The binder covers a surface of large ribosomal subunit protein uL6 made up of beta strands, their adjoining loops and one face of a neighbouring helix. It is a minibinder of 93 residues. Everything said here about binding comes from computed structures and outcomes, with nothing measured.

Target sequence: MSRIGKLPISIPAGVTVTLKDDVVTVKGPKGELSQYVNPAINVAIEDGHVTLTENEKEMIDNPKQKHAFHGLYRSLVHNMVVGVSEGYKKELELVGVGYRASNQGNIIELALGYTHNIFIQLPAEVKVETKSERNKNPLIILESCDKQLLGQVCSKIRSFRKPEPYKGKGIKFVGEVIRRKSGKSAGAK

Starting binder: HYPIHIFILSPRPQSEEELKEFAEVFVKKFEKLLEEGNKRELKSLIQSLVYVKDRRLLKFMIEEFRKLAEKKGNNKLVEKAIEKLEKRREKVR

In the starting model, the binder's N-terminal stretch ran beside target Ile120 and Gln121, its first helix covered target Ile107 and Phe119, and its second helix reached target His116. All residues numbered above 100 belong to the target, and all edits were to the binder. Each design was compared with the template, meaning the best design up to that point.

## Design 1: positions 7, 22 and 29

Phe7 to Met, Phe22 to Arg and Lys29 to Arg together ranked worse than the starting template. Binder Phe7 had rested on target Gln121, Phe22 on Ile107, Phe119 and Gln121, and Lys29 had formed a salt bridge with Glu109. The variant could not be placed reliably. A charged arginine on the largely hydrophobic patch under Phe22 was a plausible cause, though it was not tested alone.

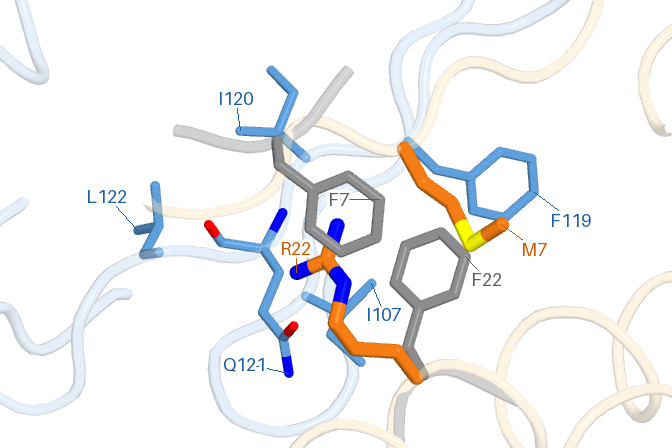
Phe22 to Arg and Phe7 to Met laid onto the template's pose, with old side chains gray, new ones orange and target residues, including Ile107, Phe119 and Gln121, blue. Throughout, dashed lines are the polar contacts of just the one model drawn; a bond that most other predictions lack is treated as absent in the text.

## Design 2: positions 6, 10 and 26

Combining Ile6 to Thr, Ser10 to Thr and Phe26 to Asn was predicted to be very damaging. Binder Ile6 had grazed target Phe119 and Ile120, Ser10 had met Pro123, and Phe26 had lain against Phe119. No dependable pose emerged, but smaller, polar side chains at 6 and 26 may have left the target's aromatic ring poorly covered.

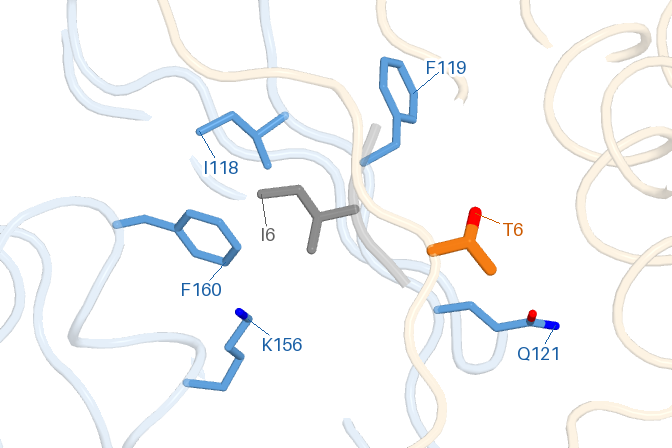
Ile6 to Thr, with target Ile118, Phe119, Gln121, Lys156 and Phe160.

## Design 3: positions 18, 22 and 28

The design carrying Glu18 to Tyr, Phe22 to Leu and Lys28 to Arg was far inferior by the score. In the template's first helix, the Glu18 backbone hydrogen-bonded to target Gln121, and Lys28 only brushed Gln104. Leucine kept position 22 hydrophobic but perhaps could not span target Ile107, Phe119 and Gln121 as the ring had. With the new pose uncertain, the cause remained open.

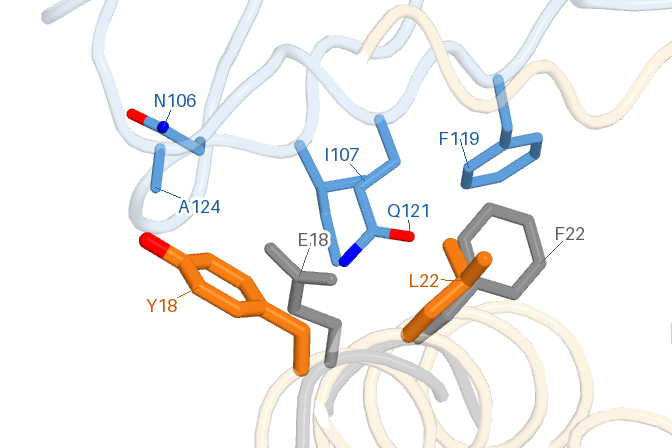
Phe22 to Leu and Glu18 to Tyr, with target Ile107, Phe119, Gln121 and Ala124.

## Design 4: positions 2, 14 and 48

Tyr2 to Pro, Gln14 to Tyr and Ser48 to His were jointly predicted to be beneficial, and this became the template. Binder Pro2 kept the contact with target Tyr114. Where loop residue Gln14 had hydrogen-bonded to target Gln121, tyrosine bonded to that residue's backbone and lay across Gln121, Leu122 and Pro123. On the second helix, His48 reached target His116, whereas serine had lacked a steady partner.

Binder His5, Arg40 and Glu41 also gained contacts, while Glu18 lost its backbone bond. Broader coverage by the new rings may explain the gain, but no single edit can be credited.

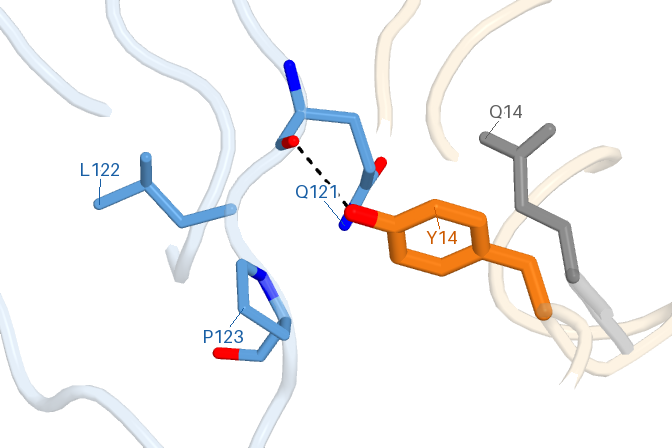
Gln14 to Tyr, with target Gln121, Leu122 and Pro123.

## Design 5: position 3

Pro3 to Ile ranked better and was carried forward. The proline, in the binder's N-terminal loop, had made no consistent contact, whereas isoleucine settled against target His116. That added packing, perhaps helped by a less constrained backbone, apparently outweighed the loss of binder Pro2's contact with target Tyr114.

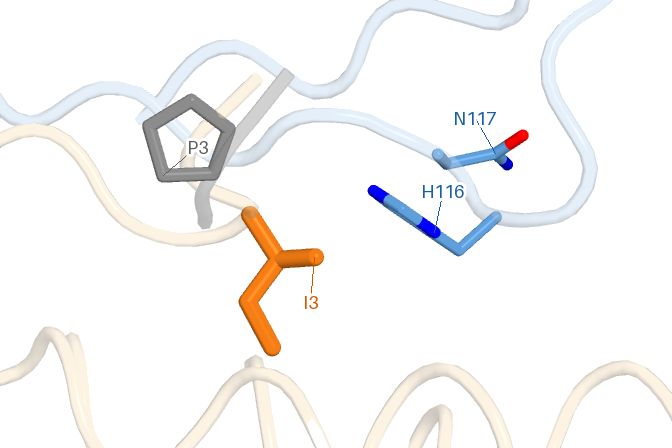
Pro3 to Ile, with target His116 and Asn117.

## Design 6: positions 6, 11 and 41

Ile6 to Val, Pro11 to Ala and Glu41 to Tyr were predicted to be strongly deleterious as a set. Position 6 stayed in marginal contact with target Gln121. Tyr41 kept the packing on target His116 and added packing and hydrogen bonds with Asn117. However, alanine lost the loop proline's contacts with target Pro123, Glu125 and Leu149, and binder Tyr14, Ser44 and Leu45 each lost some packing. New hydrogen bonds, which compete with water, probably did not repay those losses.

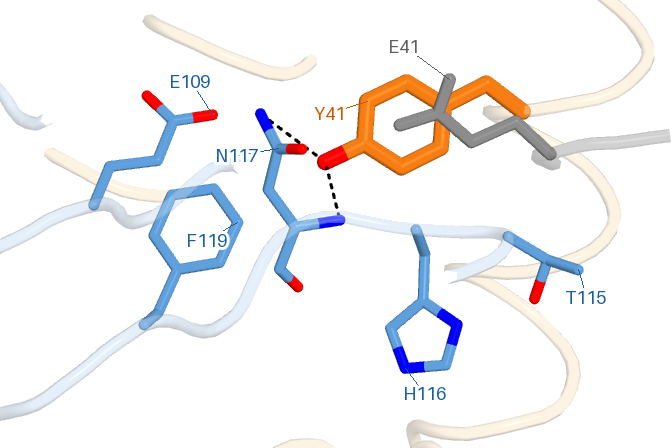
Glu41 to Tyr, with target Thr115, His116 and Asn117.

## Design 7: positions 7, 22 and 29

With Phe7 to Ile, Phe22 to Tyr and Lys29 to Glu, the design ranked far worse. The template's Phe7 had paired its backbone with target Gln121, and the variant gave no trustworthy pose for comparison. Glutamate at 29 would be expected to repel the former salt-bridge partner, target Glu109, while a hydroxyl at 22 might be costly to bury near Ile107 and Phe119.

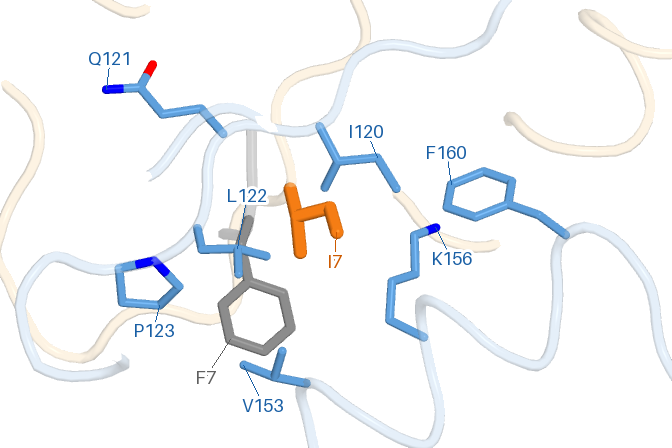
Phe7 to Ile, with target Gln121, Leu122, Val153 and Lys156.

## Design 8: positions 7, 25 and 41

Phe7 to Leu, Val25 to Leu and Glu41 to Leu were predicted to be very harmful in combination. Besides Phe7's backbone bond, the template had Val25 against target Gln104 and Ile107, and Glu41 against His116. The variant's placement was unresolved. Positions 7 and 25 stayed hydrophobic, so shape may have mattered there, although the edit at 41 could equally have been responsible.

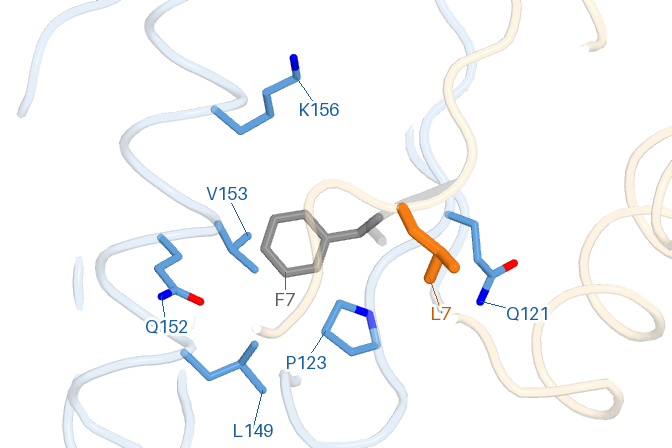
Phe7 to Leu, with target Gln121, Pro123, Leu149 and Val153.

## Design 9: positions 21, 26 and 48

Glu21 to Asn, Phe26 to Trp and His48 to Ser produced a design much inferior by the score. The original side chains had touched target Ile107, Phe119 and His116, respectively. Tryptophan may have crowded Phe119, and serine had already failed to reach His116 in the starting binder, but without a reliable pose these explanations were tentative.

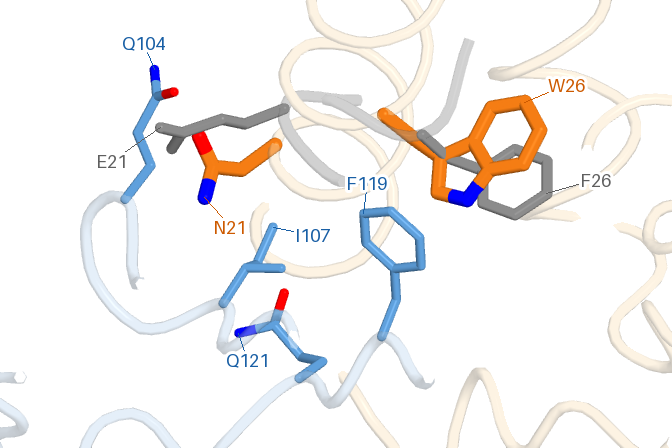
Glu21 to Asn and Phe26 to Trp, with target Gln104, Ile107, Phe119 and Gln121.

## Design 10: position 9

Leu9 to Lys was predicted to be advantageous and joined the template. The loop leucine had no steady partner, and lysine only skimmed target Pro123 and Leu149, while binder Pro11 lost its contact with Pro123. These contacts did not explain the gain. A charged side chain may simply have suited an exposed position better.

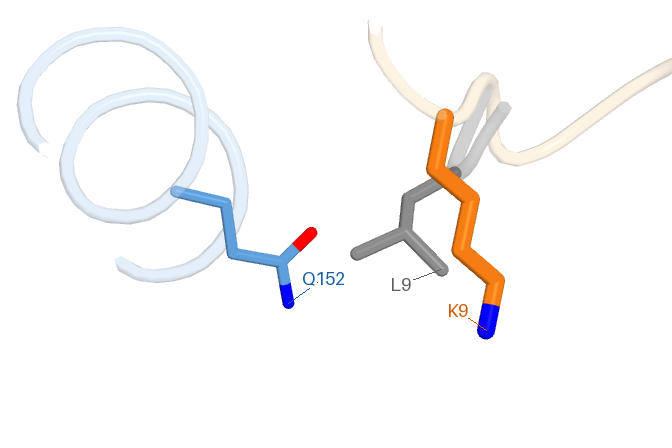
Leu9 to Lys, with target Gln152.

## Design 11: position 8

Ile8 to Leu was predicted to be neutral, and the template kept isoleucine. Both side chains nestled among target Ile120, Leu122, Val153 and Lys156. The backbone bond from position 8 to target Gln121 disappeared, while binder Pro11 gained contact with Glu125. This largely hydrophobic hollow seemed to accept either isomer.

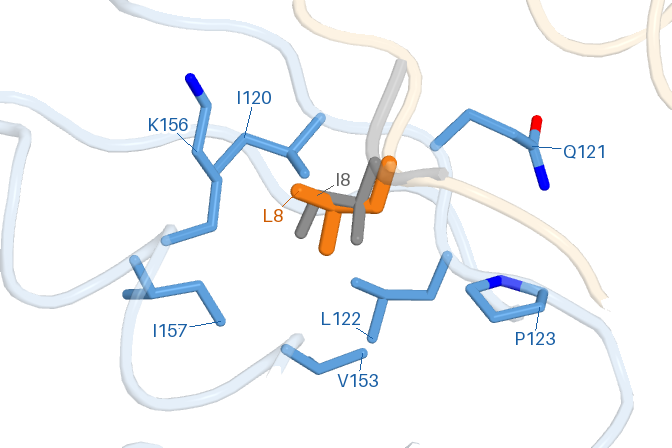
Ile8 to Leu, with target Ile120, Leu122, Val153 and Lys156.

## Design 12: positions 6, 8 and 26

The combination of Ile6 to Leu, Ile8 to Ala and Phe26 to Tyr was superior by the score and became the template. Tyr26 stayed on target Phe119. Position 6 exchanged its backbone bond to Phe119 and its packing on Lys156 and Phe160 for packing on Gln121, and Ala8 kept none of isoleucine's contacts.

Binder Ile3 now paired its backbone with target Phe119, and His5 with Phe119 and Gln121. Phe7 lay against Leu122, Val153 and Lys156, former partners of Ile8. The binder's strand appeared to have shifted register into more extensive backbone pairing, though which edit drove this was unknown.

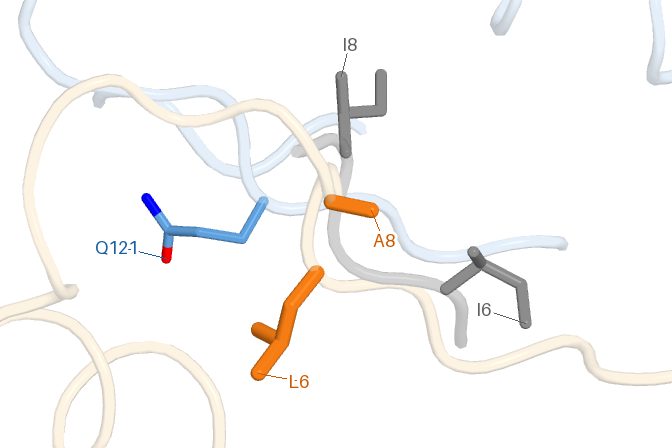
Ile8 to Ala and Ile6 to Leu, with target Gln121 and the old binder laid onto the new pose.

## Design 13: positions 10, 12 and 18

Ser10 to Asn, Arg12 to Phe and Glu18 to Asn ranked much worse together. Binder Ser10 had sat against target Pro123, Arg12 had formed a salt bridge with Glu125, and Glu18 had lightly touched Gln121 and Ala124. The new pose was uncertain, but phenylalanine cannot form that charge pair, which may have unsettled the loop.

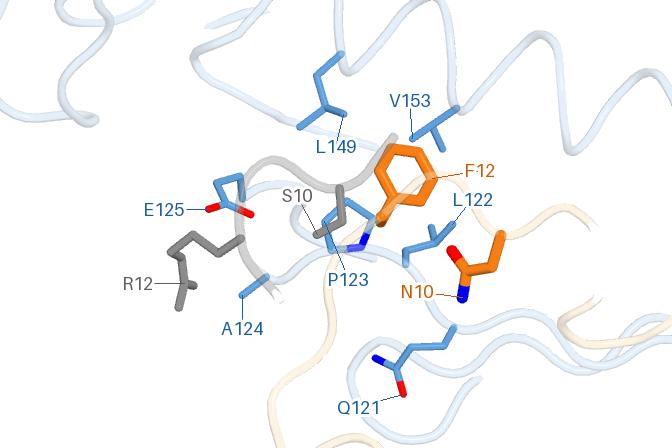
Arg12 to Phe and Ser10 to Asn laid onto the template's pose, with target Pro123, Glu125 and Leu149.

## Design 14: position 48

On its own, His48 to Met was predicted to be highly damaging. Methionine still touched target His116, but binder Ile3 moved from His116 to Phe160, and both Ile3 and His5 lost their backbone bonds to Phe119. New contacts from binder His5 to Lys156 and Leu6 to Gln121 evidently did not compensate. The histidine ring may have helped hold the N-terminal strand in register.

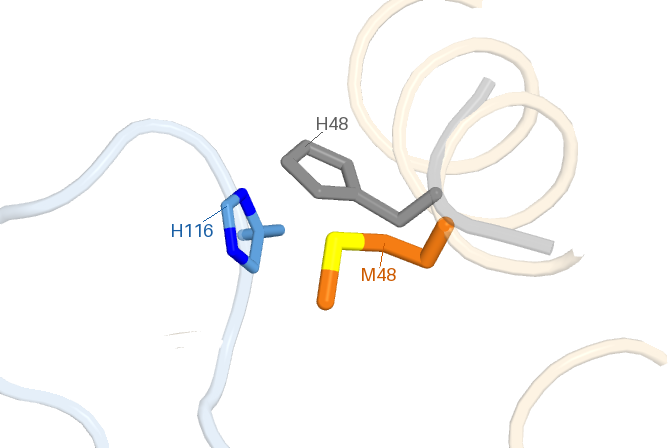
His48 to Met, with target His116.

## Design 15: position 18

Glu18 to Ser ranked far worse. Glutamate had only grazed target Gln121 and Ala124, whereas serine hydrogen-bonded to Gln121 through both backbone and side chain, and binder His5 gained contact with Lys156. The contacts did not account for the loss. Serine's weaker helix preference or the missing charge might have contributed.

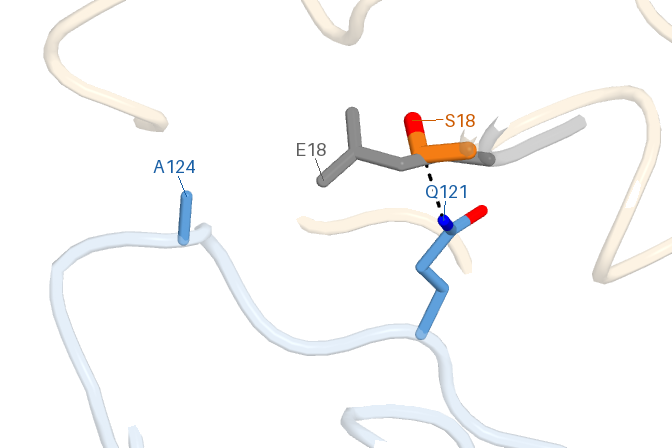
Glu18 to Ser, with target Gln121 and Ala124.

## What the predictions favor

Design 12 was the best overall and ranked far better than the start. It carried Pro2, Ile3, Leu6, Ala8, Lys9, Tyr14, Tyr26 and His48.

Final binder: HPIIHLFAKSPRPYSEEELKEFAEVYVKKFEKLLEEGNKRELKSLIQHLVYVKDRRLLKFMIEEFRKLAEKKGNNKLVEKAIEKLEKRREKVR

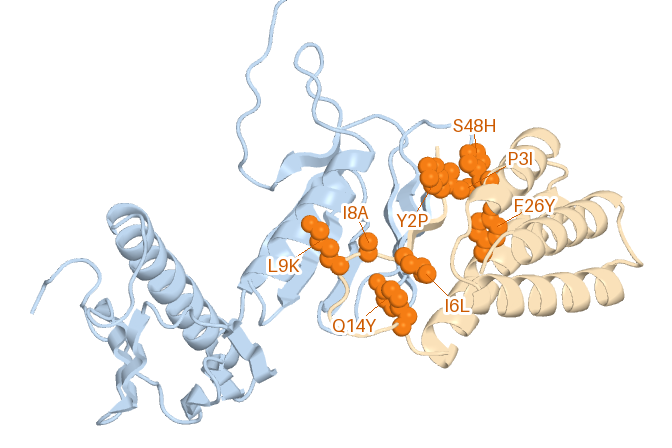
The final complex, with the target pale blue, the binder pale orange and side chains that differ from the start as orange spheres.

The predictions favor a binder whose backbone, here at positions 3, 5 and 7, pairs with target Phe119 and Gln121. Hydrophobic side chains flank this pairing: Phe7 between the target's strand and helix, and Phe22, Val25 and a phenylalanine or tyrosine at 26 over the target's Ile107 and Phe119 patch. Binder Pro11 and Tyr14 cover the region around target Pro123, while basic residues at 12 and 29 meet Glu125 and Glu109. These side-chain preferences rest on modelled contacts and combined edits.

Single edits more directly favor isoleucine at 3 and histidine at 48, both against target His116, along with lysine at 9 and glutamate at 18. The predictions argue against methionine at 48 and serine at 18 and, less certainly, against replacing Phe7, Pro11 or Phe22 or removing the salt bridges. They also favor judging the whole interface, since designs that added local hydrogen bonds could rank far worse, while one that removed a well-packed side chain ranked better.